# Nanobody design against a PrtN family protein

An arginine, with its long hydrocarbon stem and charged tip, sits beside a patch of leucine, isoleucine and valine side chains on the target, a pyocin activator PrtN family protein from Burkholderiales. The binder is a 125-residue nanobody (VHH). All structures and binding outcomes here come from a model, and none has been measured.

Target sequence: MTDTKNILGEDMLPLNDIAEQVFNITPRIAQRKAATNTLPIPAFRINGTRKGPLYVLRDDLEKWIKDRTERAKSQHRKMQAV

Starting nanobody: QVQLVETGGGLVQAGGSLRLSCAASGRIFKYLYMAWFRQAPGTEREFVALIDYDGSTNYADSVKGRFVISRDNDKNMAYLQMNSLKSEDTAIYYCGALWLSSSGGRPLASEILYWGQGTQVTVSS

This is the structural model for those sequences.
Amino acid sequence: MTDTKNILGEDMLPLNDIAEQVFNITPRIAQRKAATNTLPIPAFRINGTRKGPLYVLRDDLEKWIKDRTERAKSQHRKMQAV
Amino acid sequence: QVQLVETGGGLVQAGGSLRLSCAASGRIFKYLYMAWFRQAPGTEREFVALIDYDGSTNYADSVKGRFVISRDNDKNMAYLQMNSLKSEDTAIYYCGALWLSSSGGRPLASEILYWGQGTQVTVSS
């Protein structure tokens, strides 16, 4: 519920909270993709533990969303330009 | 995907008040910017109010001081308290959600990732 910040003051989001609505995958699949380094953005654990929740940086997520939005807008403009 | 559902619209006399509610689905609500837009017949959707994920707010000049946007992250709800309503406030009101505003405080309608279906507000004189 409360947002988590790292030592640099950057907001972190729990991967399990965003997996379904942002990446369109289950949390279990998101955990597997994090382990195989196949998520579109980096995911990590706090304090280097082998257990515990995985997080992404909010800035990385926002950048990825923005890049996808710009790609969609560019494709729309190309279809309009005929 | 985030589903948004607006409620609370209706008919009200000028000078009256209404409170709109926006219920959101899922776990990412607390990370989103939430916005209200409105659309009168024959016009484009117009920005009304924004609340970011940390509670900071921004308002269109036409509603500042009369409307208050708020959120309840535990209930996945956003609200728009509309006071001192005028006939020019008559419109369909839409709840929207986005990750960030490129305008620094007034999102464009094109920046909204998820829209509700809208709720009608009619202010009679």

Numbering runs sequentially along each chain and follows no antibody scheme. The arginine is target R58. At the start, binder Y53 (CDR2) rests against it, while Y31 (CDR1) and W99 (CDR3) meet it through backbone hydrogen bonds. The binder's N-terminal framework and CDR1 also engage target Q21.

Every change is to the binder, and each design is built from and compared with the parent, the best design so far.

## 1. K30R, Y31F, Y53F

With K30R and Y31F in CDR1 and Y53F in CDR2, predicted affinity is lower. In the parent, K30 lies against target M1, Y31 hydrogen-bonds to target D17, and Y53 leans on target R58. The variant cannot be placed with confidence. Losing a hydroxyl near D17 is a possible cost, but the changes cannot be separated here.

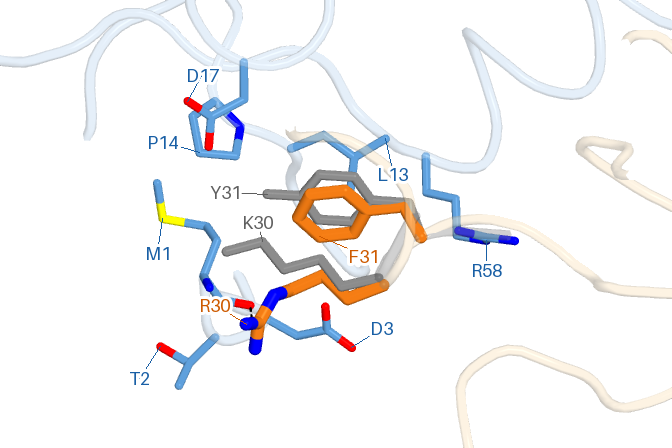
Y31F and K30R near target M1, D17 and R58, with old side chains in gray, new ones in orange and target residues in blue. The close-ups each come from a single predicted structure, whose polar contacts are dashed; the text follows the consensus of the predictions, so the two can differ.

## 2. K30Q, Y53F

Pairing K30Q with Y53F weakens the modelled interaction. The first removes a positive charge from the side chain touching target M1, and the second takes the hydroxyl off the ring beside target R58. No reliable binding geometry emerges, and either change could be responsible.

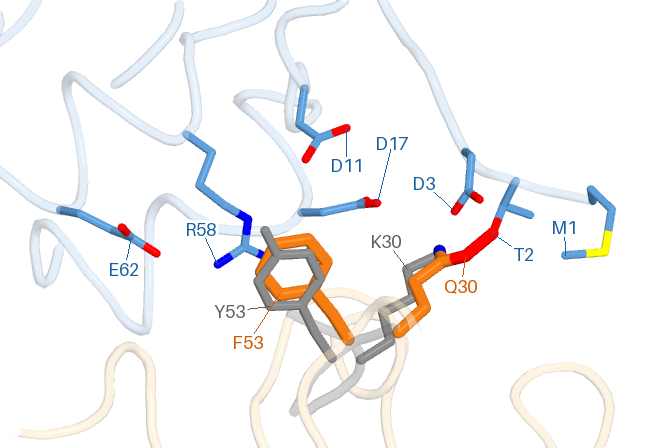
Y53F and K30Q with target M1, D11, D17 and R58.

## 3. I28L, W99L, L100F

The design carrying I28L in CDR1 and W99L and L100F in CDR3 is predicted to bind more weakly. Parent I28 fits against target I18, Q21 and V22, W99 spreads across target L13, V22, R58, L61 and I65, and L100 grazes target E62. The new arrangement is uncertain. Leucine probably cannot cover as much surface as tryptophan, though the other changes may also count.

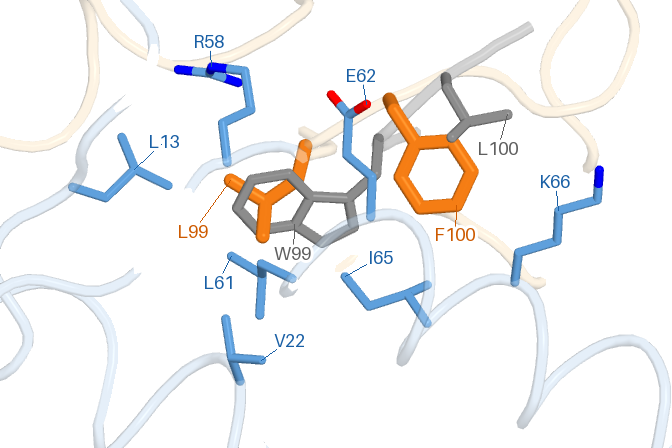
W99L and L100F among target L13, V22, R58, L61, E62 and I65.

## 4. K30R

K30R on its own is expected to reduce affinity. Arginine keeps the charge of the lysine that lies against target M1 but ends in a broader, flat group. The model finds no dependable placement, and the old contact does not explain why so mild a change matters.

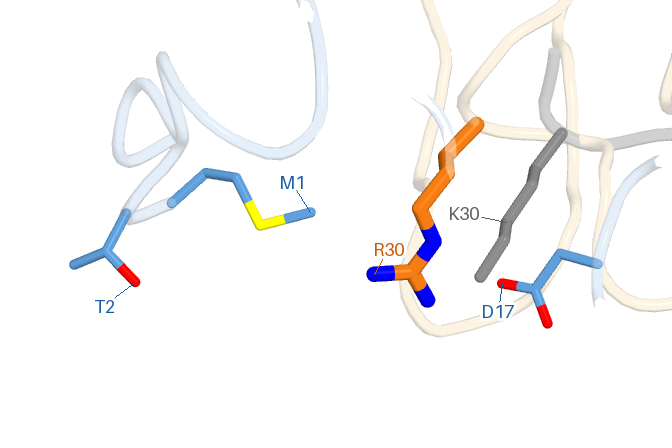
K30R beside target M1, T2 and D17.

## 5. K30W

Predicted affinity is lower with K30W. A bulky aromatic ring might in principle suit the methionine side chain of target M1, but the complex is too uncertain to show such a contact. The starting design stays the parent.

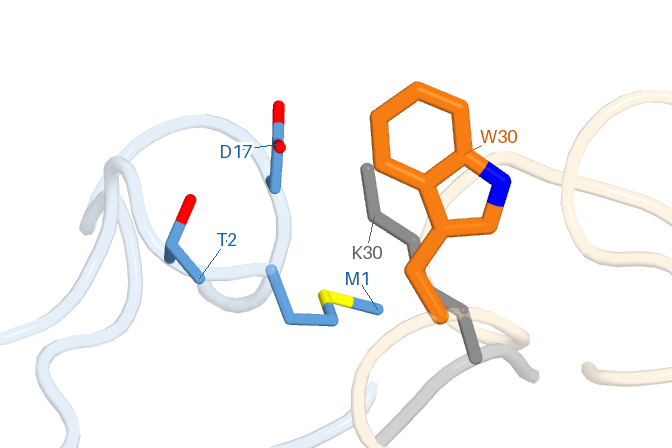
K30W near target M1, T2 and D17.

## 6. I28F, L100N

When I28F and L100N are combined, the modelled interaction gets weaker. Phenylalanine needs more room than the isoleucine nestled against target I18, Q21 and V22, while asparagine puts a polar group where leucine brushed target E62. Crowding at position 28 is plausible, but there is no trustworthy structure to confirm it.

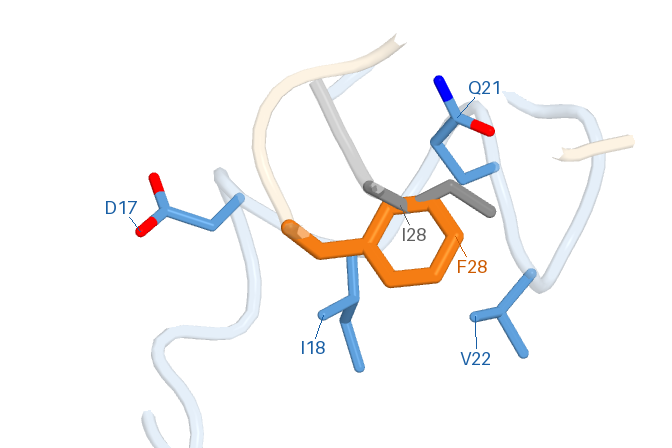
I28F with target D17, I18, Q21 and V22.

## 7. Y53F

Y53F alone leaves predicted affinity about the same. The ring still rests on target R58, so the hydroxyl appears dispensable in this parent. Elsewhere, binder Q1, R27 and I28 lose backbone hydrogen bonds with target Q21, while Y114 gains a hydrogen bond to it, W99 reaches target I18 and L100 meets target I65.

The change is not kept. Its neutrality suggests that the CDR1 changes caused the losses in designs 1 and 2.

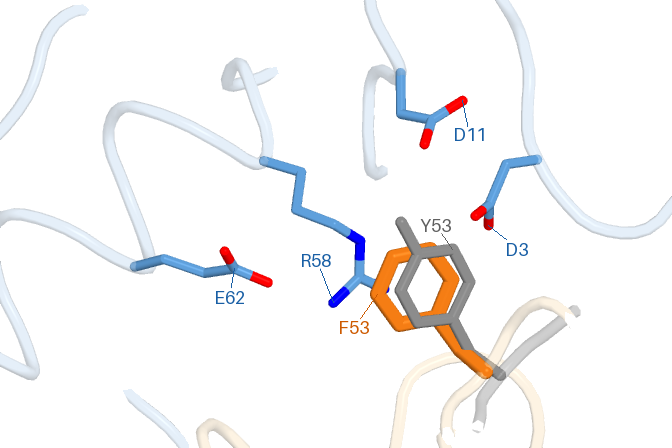
Y53F next to target D11, R58 and E62.

## 8. Y31E, L100Y, L113T

Together, Y31E, L100Y and L113T are expected to reduce affinity. Parent Y31 covers target L13 and P14 and hydrogen-bonds to D17, so glutamate removes a ring and may bring like charges together. In CDR3, L100Y adds bulk near target E62, and L113T shortens the side chain touching target I65. With the variant's position unresolved, no single cause can be assigned.

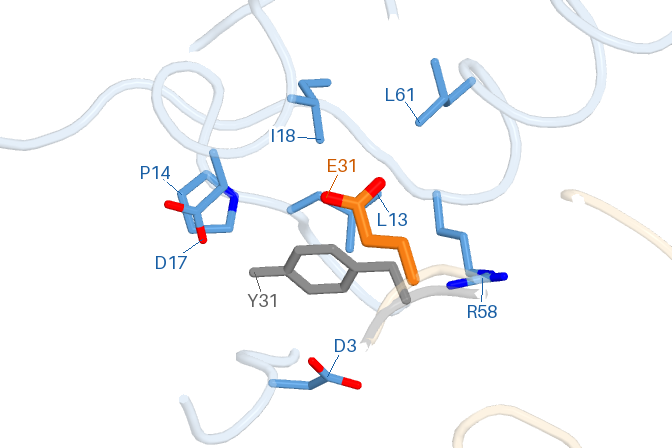
Y31E, laid onto the parent's pose, with target L13, P14, D17 and R58.

## 9. I28V, Y33T, Y53R

I28V and Y33T in CDR1, with Y53R in CDR2, give lower predicted affinity. Valine offers less surface to target I18 and V22, threonine replaces a tyrosine that skims target R58, and arginine puts a positive charge where a ring lay against R58. Lost packing and repulsion are both candidates, but the model does not settle on a complex.

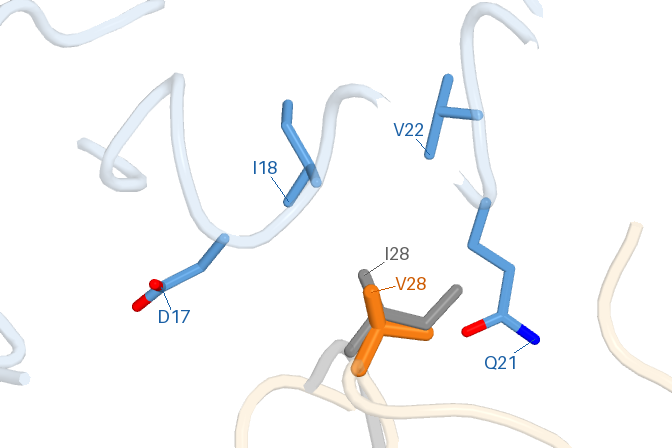
I28V facing target D17, I18, Q21 and V22.

## 10. Y53A

The Y53A design is predicted to bind more weakly. Alanine removes the ring that lay on target R58, and the nanobody no longer has a well-defined placement. Since phenylalanine is tolerated, the ring is probably what matters, as aromatic faces pair well with arginine.

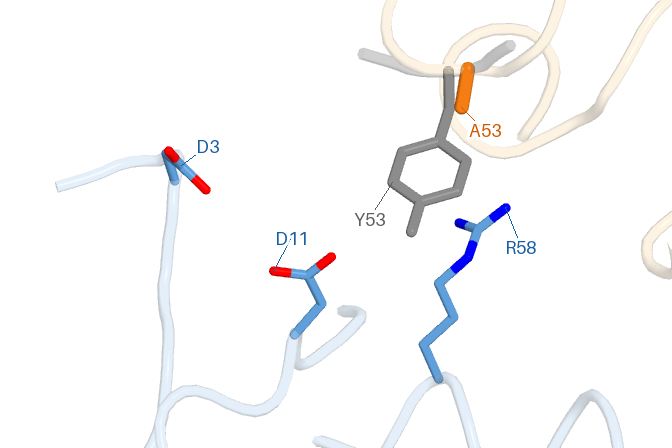
Y53A near target D3, D11 and R58.

## 11. G26H

G26H in CDR1 makes the modelled interaction weaker. The glycine only brushes target Q21, but its neighbors S25, R27 and I28 all form backbone hydrogen bonds with that residue. A side chain here may crowd or reshape the stretch, although the variant's geometry is too uncertain to tell.

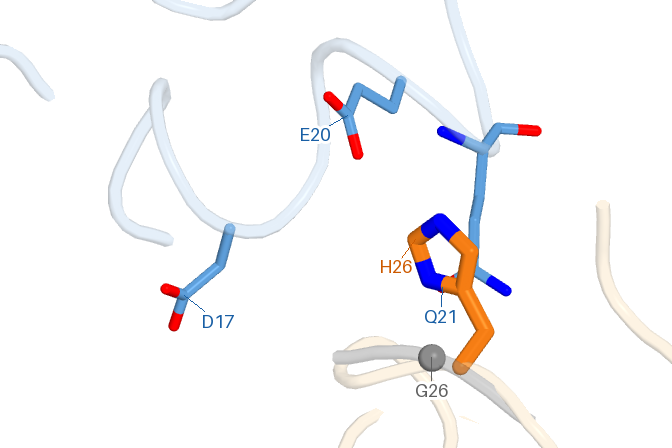
G26H, laid onto the parent's pose, beside target D17, E20 and Q21.

## 12. L100T

With L100T in CDR3, predicted affinity is higher. Leucine hardly reaches target E62, whereas threonine sits against it. A small side chain with a hydroxyl plausibly suits this acidic neighbor better than a purely nonpolar one. This design becomes the parent.

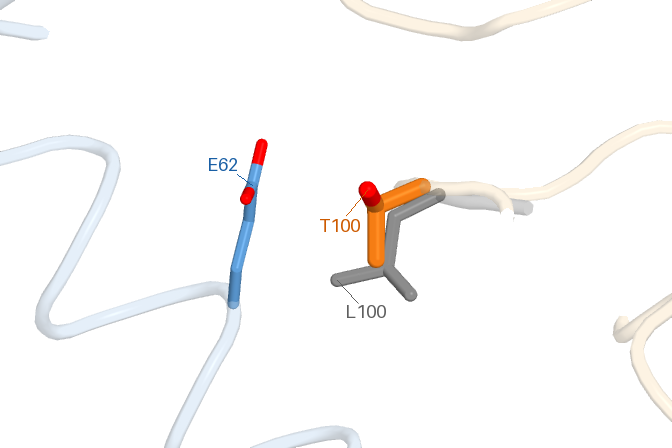
L100T beside target E62.

## 13. Y31R

Y31R is predicted to bind far more weakly. The parent's tyrosine lies against target L13 and D17, hydrogen-bonds to D17 and makes a backbone hydrogen bond with R58. Arginine might pair with D17, but it lacks the ring and would bring positive charge near R58. The variant has no reliable placement, so these reasons remain inferences.

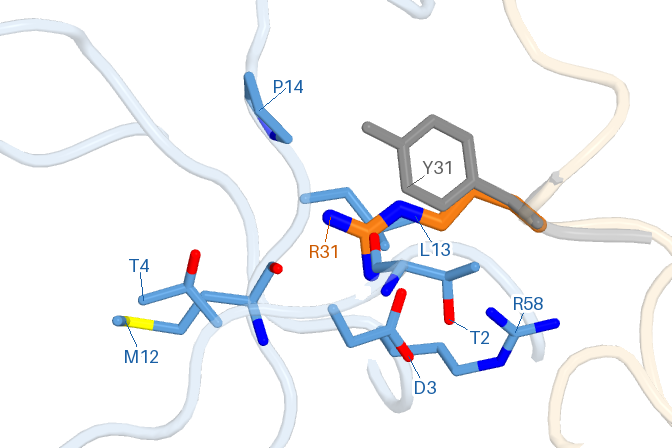
Y31R, laid onto the parent's pose, with target L13, P14 and R58.

## 14. K30R, Y33N, L113D

Combining K30R and Y33N in CDR1 with L113D in CDR3 is expected to enhance affinity. Position 30 trades a glancing contact with target D17 for one with M1. Position 33 still skims target R58, and position 113 keeps a light touch on target I65 but leaves T69. Binder T100 stops packing against target E62.

These contacts do not explain the gain, and no one change can take the credit. K30R was unfavorable alone in the starting design, so its effect may depend on context. All three changes pass into the new parent.

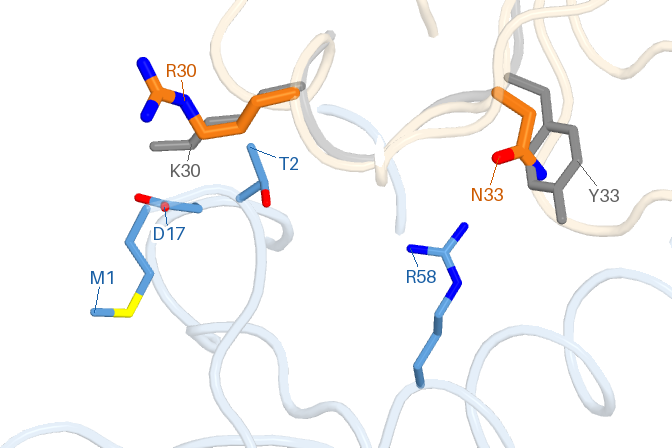
K30R and Y33N with target M1, T2, D17 and R58.

## 15. D54S, S101V

The modelled interaction gets stronger with D54S in CDR2 and S101V in CDR3. Neither old residue has a lasting contact with the target. S54 now grazes target M1, while V101 still makes no persistent contact. Removing a negative charge near the target's acidic N-terminal region, or altering loop shape, could help, but the contacts say little. Both changes are carried forward.

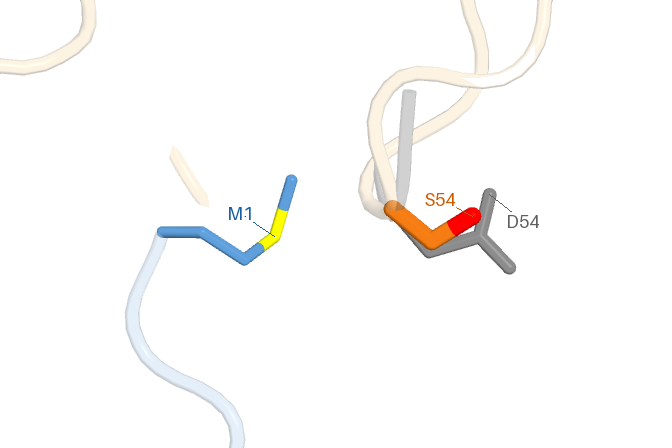
D54S near target M1.

## 16. N33D, Y53R, G55P

The design with N33D in CDR1 and Y53R and G55P in CDR2 is predicted to bind more weakly. In this parent, Y53 rests on target D11 and R58 and hydrogen-bonds to D11. R53 gives up D11 and forms a salt bridge with target E10, but stays against the like-charged R58. D33 and P55 lose their predecessors' faint contacts with target R58 and M1, respectively. Repulsion may outweigh the new salt bridge, and proline may also constrain the loop.

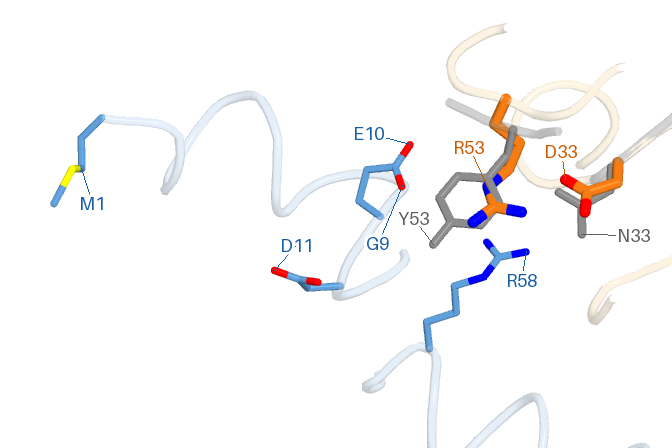
Y53R and N33D with target M1, E10, D11 and R58.

## 17. G55W

Predicted affinity is essentially unchanged by G55W in CDR2. Glycine brushes target M1, and tryptophan brushes T2 instead. The large ring seems to find little to bury itself against at this edge of the site, and the parent keeps its glycine.

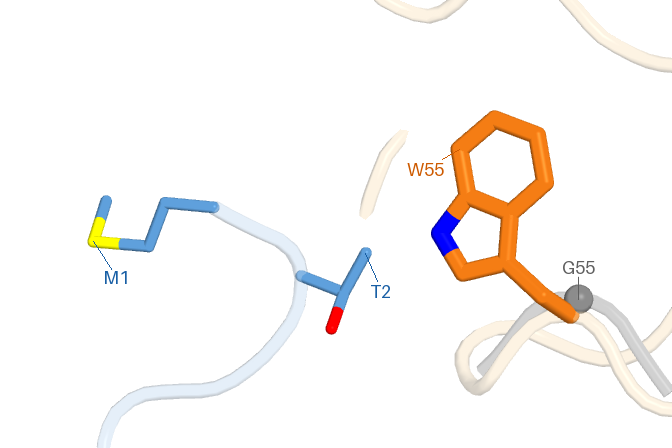
G55W beside target M1 and T2.

## 18. W99F, Y114W

W99F and Y114W, both in CDR3, lower predicted affinity. F99 keeps the backbone hydrogen bond with target R58 and still lies against R58, L61 and I65, but no longer reaches L13 or V22. W114 just touches target Q21, where tyrosine had no lasting contact. New hydrogen bonds, from binder S25 to target Q21 and through a backbone group between binder S110 and target K73, do not offset the loss. Poorer coverage of the hydrophobic patch is the likeliest cause, though W99F is not tested alone.

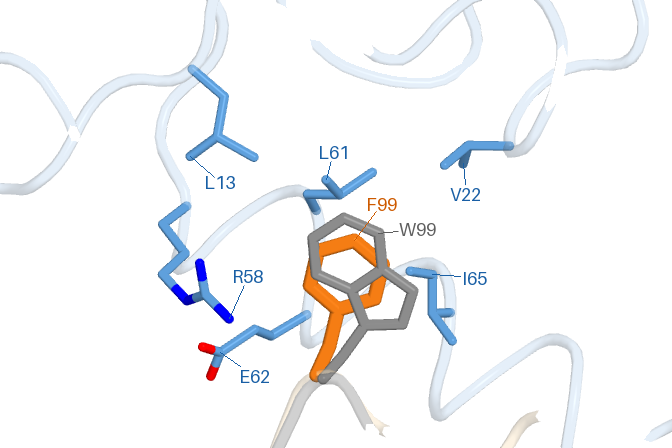
W99F against target L13, V22, R58, L61 and I65.

## The resulting nanobody

Design 15 is the best overall, carrying K30R, Y33N, D54S, L100T, S101V and L113D. It is predicted to bind far more tightly than the starting design, and its interface is modelled with confidence. In that structure, binder R30 hydrogen-bonds to target T2, and binder T100 to target E62.

Final nanobody: QVQLVETGGGLVQAGGSLRLSCAASGRIFRYLNMAWFRQAPGTEREFVALIDYSGSTNYADSVKGRFVISRDNDKNMAYLQMNSLKSEDTAIYYCGALWTVSSGGRPLASEIDYWGQGTQVTVSS

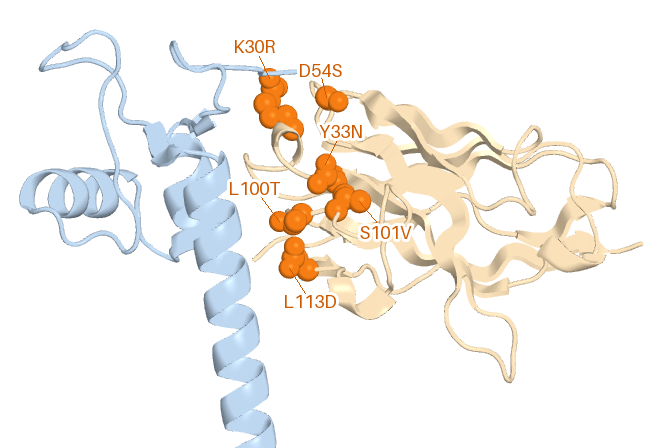
The whole final complex, with the target in pale blue, the binder in pale orange and side chains that differ from the start as orange spheres.

## What this target wants from a binder

The predictions favor an aromatic core around target R58. Binder W99 spans the hydrophobic patch of target L13, V22, L61 and I65. Binder Y31 covers target L13 and P14 and hydrogen-bonds to D17. Position 53 needs a ring against target R58, and tyrosine can also hydrogen-bond to target D11.

Around target Q21, they favor the original backbone hydrogen bonds from binder Q1, S25, R27 and I28, with glycine at 26. Binder R27 adds a salt bridge to target D17, and isoleucine at 28 fits against target I18, although its alternatives are tested only alongside other changes.

At the rim, threonine at binder position 100 suits target E62. The changes at 30, 33, 54, 101 and 113 are supported only in their combinations, and extra bulk at 55 brings no predicted benefit. The predictions argue against smaller side chains at 99, removing the ring at 31 or 53, and placing positive charge close to target R58.